Researcher: A cysteine lies on a target helix, amid exposed hydrophobic side chains bordered by charged ones. The target is a bacterial GIY-YIG domain-containing protein, and the design is a 66-residue minibinder.

Target sequence: MSQDDRPEASRDGSAAAAEQPWFVYIIECSDGSFYTGITNDLERRQQQHNDGTGSRYTRSRRPVILRYHETCQSRSEALIRECSLRLLTRKQKEELVNRGKLNGDAA

Starting binder: SEVDEMTDMLIAFFKKRPGGTKEQWEKAFKKLLEEFAEDDEDKERTEIFEKILQSDRFKEFLAKLQ

Co-folded model of the target and the binder:
Amino acid sequence: MSQDDRPEASRDGSAAAAEQPWFVYIIECSDGSFYTGITNDLERRQQQHNDGTGSRYTRSRRPVILRYHETCQSRSEALIRECSLRLLTRKQKEELVNRGKLNGDAA
Amino acid sequence: SEVDEMTDMLIAFFKKRPGGTKEQWEKAFKKLLEEFAEDDEDKERTEIFEKILQSDRFKEFLAKLQ
Repeated sequence: MSQDDRPEASRDGSAAAAEQPWFVYIIECSDGSFYTGITNDLERRQQQHNDGTGSRYTRSRRPVILRYHETCQSRSEALIRECSLRLLTRKQKEELVNRGKLNGDAA
Repeated sequence: SEVDEMTDMLIAFFKKRPGGTKEQWEKAFKKLLEEFAEDDEDKERTEIFEKILQSDRFKEFLAKLQ
């Protein structure tokens, strides 16, 4: 069912671009709280949160600042990683955020 | 299935960490579901994780924890 209308990707460039990585990320909200999510476009997602179209949680806690992200190979992997990050204590999340500059953007 | 694949990934992730008790893992998953229910952007995420937690694979994993 989930793959029944897969179009034929006979274009040589589009198949390679369609495998864009997924990211799991942590943003810091204006009240100092952290919000964890996933996306395939970090820049657009951060802008959505700051525009008030990201989520209910962050809409009332703007502005938000991207503090951490990781690259994942698929949406399913990103969902599982999001789960693991949400289970971290606040101090553990702060440790990731403090090291986030060392991890940097995935190239 | 996608639910089965995600269940296997979740189990593999938790096996890599120092083992918690069954009670600790159950409490952690209850917290996760509560957080997903508060986030209206991805109700599909809540449904997938509920299916994972109800799956026989996941229940058997939890039953083997101390």

Modeller: All structures and binding outcomes here are computed, not measured.

Researcher: Would F36Y/F49I help or hurt the interaction?

Modeller: It is predicted to help, and becomes the current lead. In binder helix 2, Tyr36 keeps the packing against target Arg86, adds Cys83 and Glu82, and hydrogen-bonds to the latter. In helix 3, Ile49 reaches target Leu79 as well as Cys83. Either replacement could be responsible.

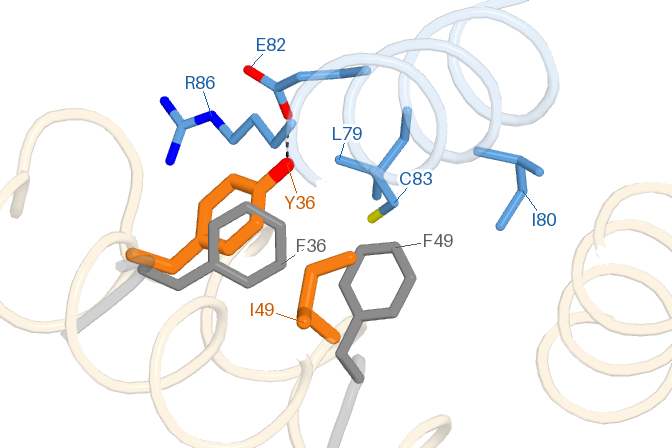
F36Y/F49I near target Leu79, Glu82, Cys83 and Arg86, with old side chains gray, new ones orange and target residues blue. Here and below, any dashes link polar atoms that lie close in one sampled model; the discussion ignores those that don't recur across predictions.

Researcher: What does A28Y do to binding?

Modeller: It weakens predicted binding. Binder Ala28, in helix 2, only grazes target Leu87. Tyrosine rests against it, but binder Tyr36 loses target Cys83, so the bulk may disturb neighbouring packing.

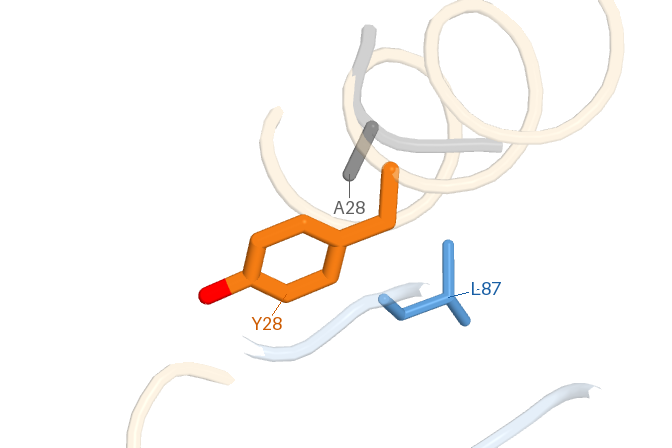
A28Y beside target Leu87, with the old binder laid onto the new pose.

Researcher: Is D39T/R45K helpful, harmful or neutral?

Modeller: Neutral in the prediction, so the lead stays. Binder Thr39 gives up aspartate's hydrogen bond to target Tyr35 and salt bridge to Arg86. Binder Lys45 preserves arginine's bridge to target Glu82 and adds contact with Ile38. These effects may offset each other.

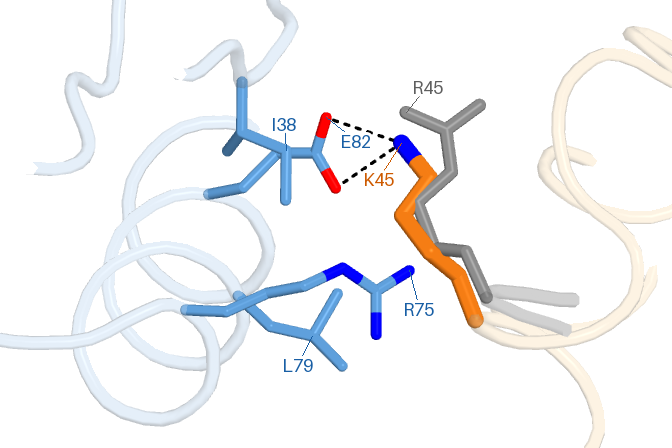
R45K among target Ile38, Arg75, Leu79 and Glu82.

Researcher: What does F14M do to affinity?

Modeller: It raises predicted affinity greatly, and this candidate takes the lead. Neither side chain at this helix 1 position contacts the target steadily. Neighbouring Phe13 gains target Leu87 and Leu88, while binder Leu10 and Tyr36 lose target Ile80 and Glu82 respectively. Flexible methionine perhaps lets the adjacent ring settle better.

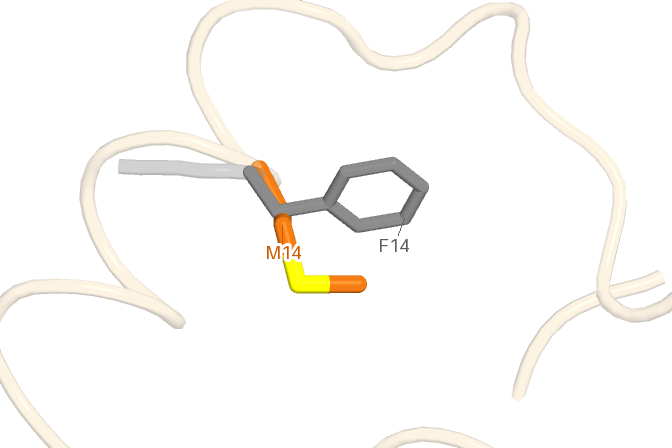
F14M, with no target residue close enough to draw.

Researcher: Is binding lower or higher after F13N?

Modeller: Lower, as modelled. Binder Phe13 covers target Ser84, Leu87 and Leu88. Asparagine keeps Ser84 and hydrogen-bonds to target Arg81, which apparently cannot repay uncovering both leucines.

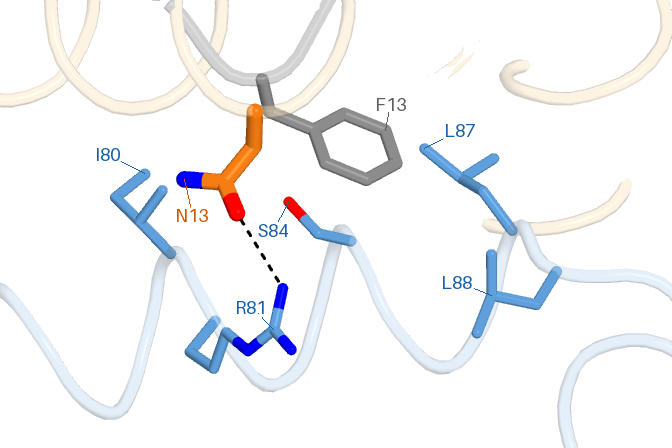
F13N near target Arg81, Ser84, Leu87 and Leu88.

Researcher: Would L10K help or hurt?

Modeller: It is predicted to hurt badly, leaving no reliable placement for the binder. Its Leu10, in helix 1, only brushes target Ile80, Cys83 and Ser84, but a charge probably cannot stay hydrated so near that largely nonpolar surface.

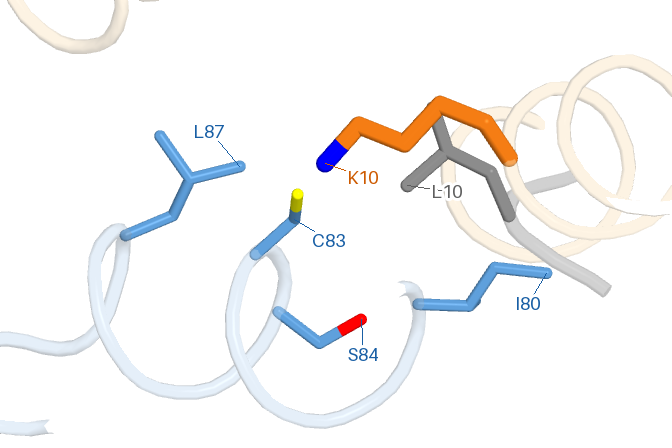
L10K facing target Ile80, Cys83, Ser84 and Leu87.

Researcher: What does Y36W/I49M do to binding?

Modeller: It sharply weakens computed binding. Binder Trp36 trades target Arg86 for packing and a hydrogen bond with Glu82, while binder Met49 retains target Cys83. The pose shifts, and binder Phe13 and Leu32 lose target Leu87. The larger ring may be responsible, though neither replacement appears alone.

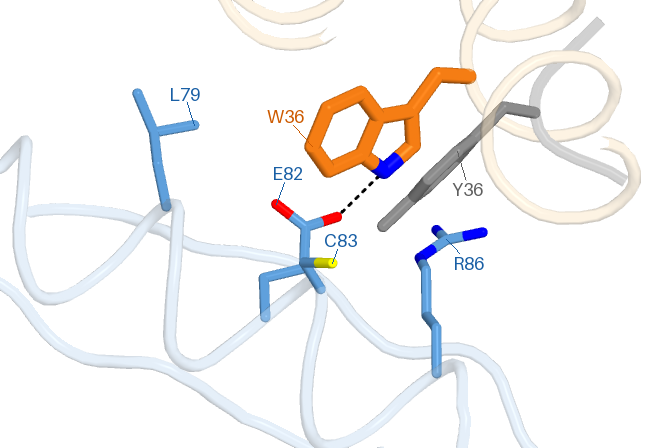
Y36W near target Leu79, Glu82, Cys83 and Arg86.

Researcher: How would you rate L10E/E44D?

Modeller: Very harmful in the prediction, with no trustworthy pose. Binder Glu44 pairs with target Arg75 in the lead; whether the shorter aspartate could is unknown. Given L10K, charge at binder position 10 is the likelier cause.

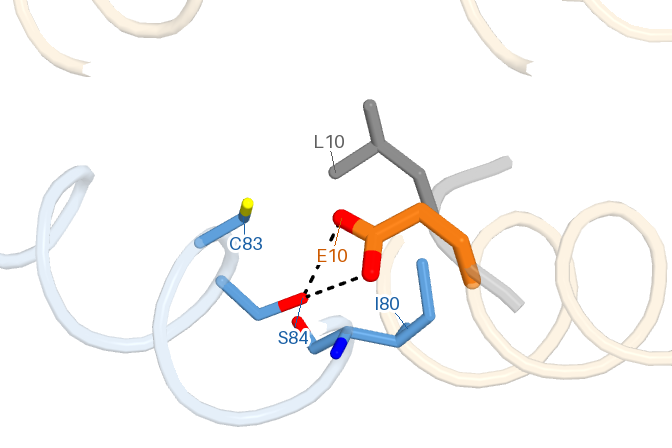
L10E facing target Ile80, Cys83 and Ser84.

Researcher: What does R45E do to affinity?

Modeller: It lowers expected affinity. Binder Arg45, in helix 3, bridges to target Glu82 despite sitting near positive Arg86. Glutamate still touches target Leu79 but pairs with Arg75 instead. An acid close to Glu82 seems a poor exchange.

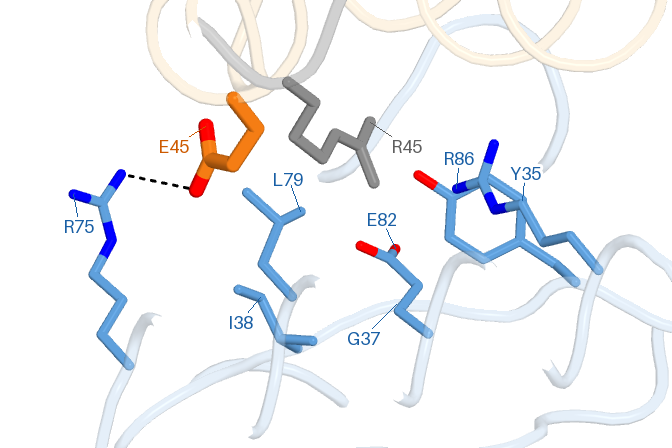
R45E among target Arg75, Leu79, Glu82 and Arg86.

Researcher: Is binding lower or higher after L32D?

Modeller: Much lower, by prediction. Binder Leu32, in helix 2, lies against target Cys83, Arg86 and Leu87. Aspartate keeps only Arg86, adding a salt bridge and a backbone hydrogen bond. Lost nonpolar packing probably outweighs both.

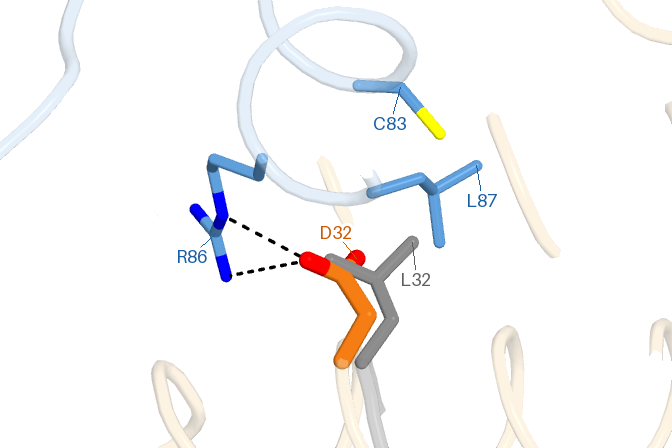
L32D beside target Cys83, Arg86 and Leu87.

Researcher: Would M6V/R45N help or hurt?

Modeller: It is expected to hurt severely. The binder's shorter Val6 keeps target Ser76 and Ile80 but misses Leu79. Binder Asn45 forfeits the bridge to target Glu82 and hydrogen-bonds to Arg75. The pose shifts and packing on target Cys83, Leu87 and Leu88 thins. Both replacements may contribute.

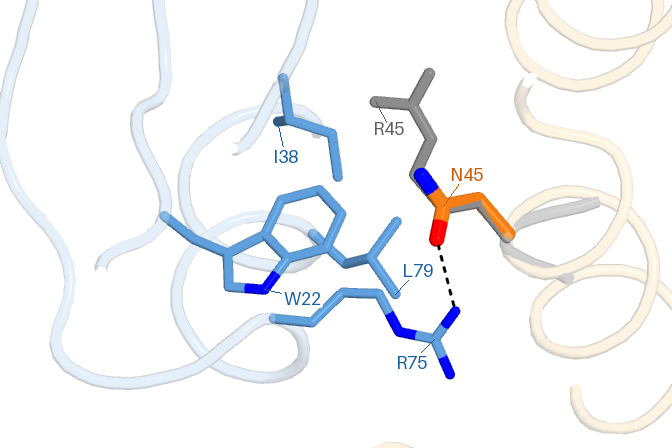
R45N near target Ile38, Arg75 and Leu79, with the old binder laid onto the new pose.

Researcher: What does F29Y do to binding?

Modeller: It weakens modelled binding. Binder Phe29, in helix 2, touches target Leu87, whereas tyrosine makes no lasting contact, and binder Phe13 loses target Leu88. The added hydroxyl may fit poorly in this hydrophobic cluster.

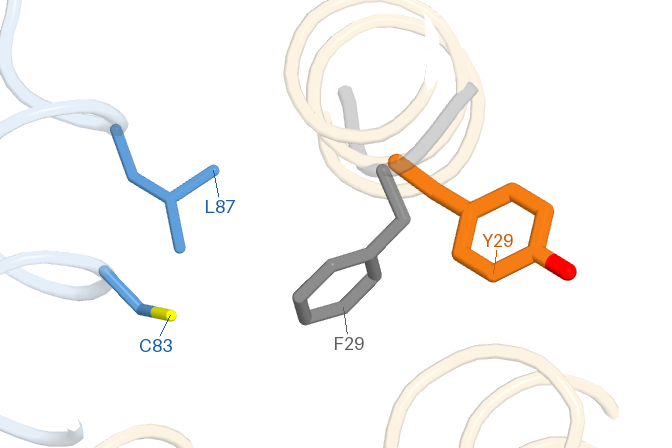
F29Y near target Cys83 and Leu87.

Researcher: Is R45Y helpful, harmful or neutral?

Modeller: Harmful, as computed. Binder Tyr45 lies against target Ile38 and Leu79 but cannot form the salt bridge to Glu82. As with glutamate and asparagine, the missing positive charge is a plausible cause.

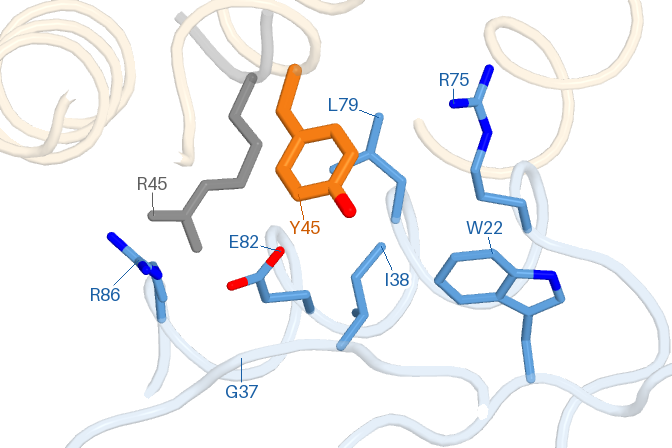
R45Y among target Ile38, Leu79, Glu82 and Arg86.

Researcher: What does R17Q/D39E do to affinity?

Modeller: It raises predicted affinity, and both replacements join the lead. In a binder loop, Arg17 scarcely reaches target Leu88 and Gln92, whereas glutamine hydrogen-bonds to Gln92. Binder Glu39 keeps aspartate's links to target Tyr35 and Arg86, and binder Glu35 gains a bridge to that arginine. The credit cannot be divided.

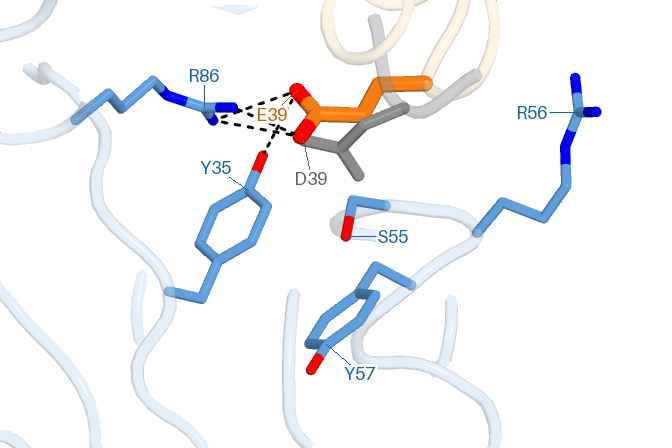
D39E near target Tyr35, Arg56 and Arg86.

Researcher: Is binding lower or higher after A28L/R57K?

Modeller: Far lower in the prediction. Unlike alanine, binder Leu28 presses against target Cys83 and Arg86; the pose shifts and binder Gln17 loses target Gln92. Binder position 57, in helix 4, has no stable target contact either way. Together with A28Y, this suggests position 28 has little spare room.

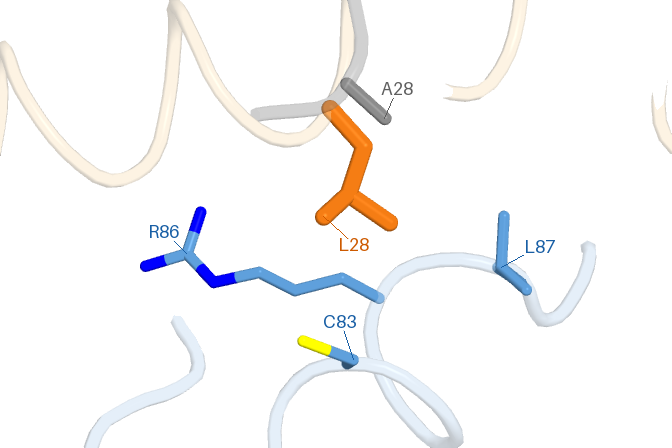
A28L near target Cys83, Arg86 and Leu87, with the old binder laid onto the new pose.

Researcher: Would E34A help or hurt?

Modeller: Neither, really: predicted binding holds steady and the lead is unchanged. Neither side chain at this helix 2 position engages the target. Elsewhere, binder Glu2 gains packing on target Ser76 and binder Met6 loses target Leu79.

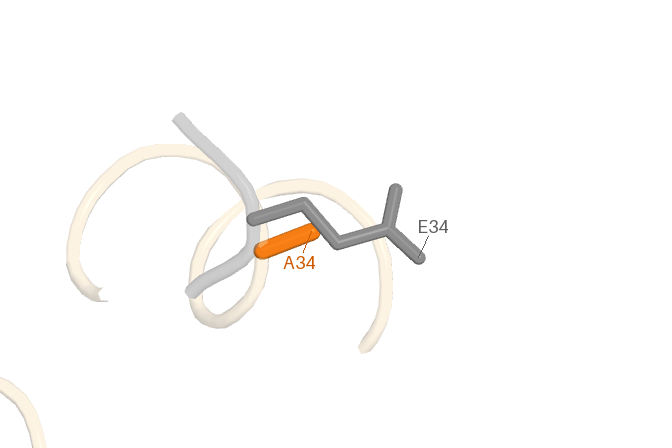
E34A, with no target residue close enough to draw.

Researcher: Which candidate is best overall?

Modeller: The one carrying F14M/R17Q/F36Y/D39E/F49I. It is predicted to bind far better than the start, with a confidently modelled interface.

Its sequence: SEVDEMTDMLIAFMKKQPGGTKEQWEKAFKKLLEEYAEEDEDKERTEIIEKILQSDRFKEFLAKLQ

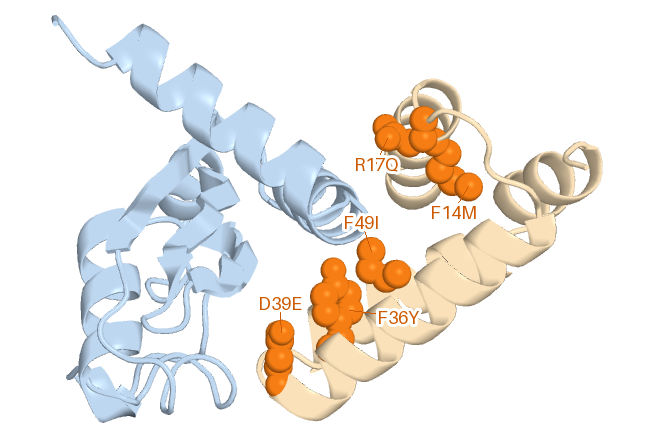
The final complex, with the target pale blue, the binder pale orange and side chains that differ from the start as orange spheres.

Researcher: What does this target want from a binder?

Modeller: The predictions favor hydrophobic cover along its helix: binder Met6, Met9 and Leu10 around target Ile80, binder Leu32 and Ile49 on target Cys83, and binder Phe13 and Phe29 on target Leu87. Methionine suits binder position 14, apparently indirectly, and binder Tyr36 rests on target Arg86.

Around that patch they favor complementary polar groups: a positive residue at binder position 45 for target Glu82, acids at 35 and 39 for target Arg86, acids at 42 and 44 for target Arg75, and possibly glutamine at 17 for target Gln92.

They disfavor charge at binder positions 10 and 32, added polarity at 13 and 29, bulk at 28, and perhaps tryptophan at 36. Where a candidate trades hydrophobic packing at 13 or 32 for a hydrogen bond or salt bridge, predicted binding falls.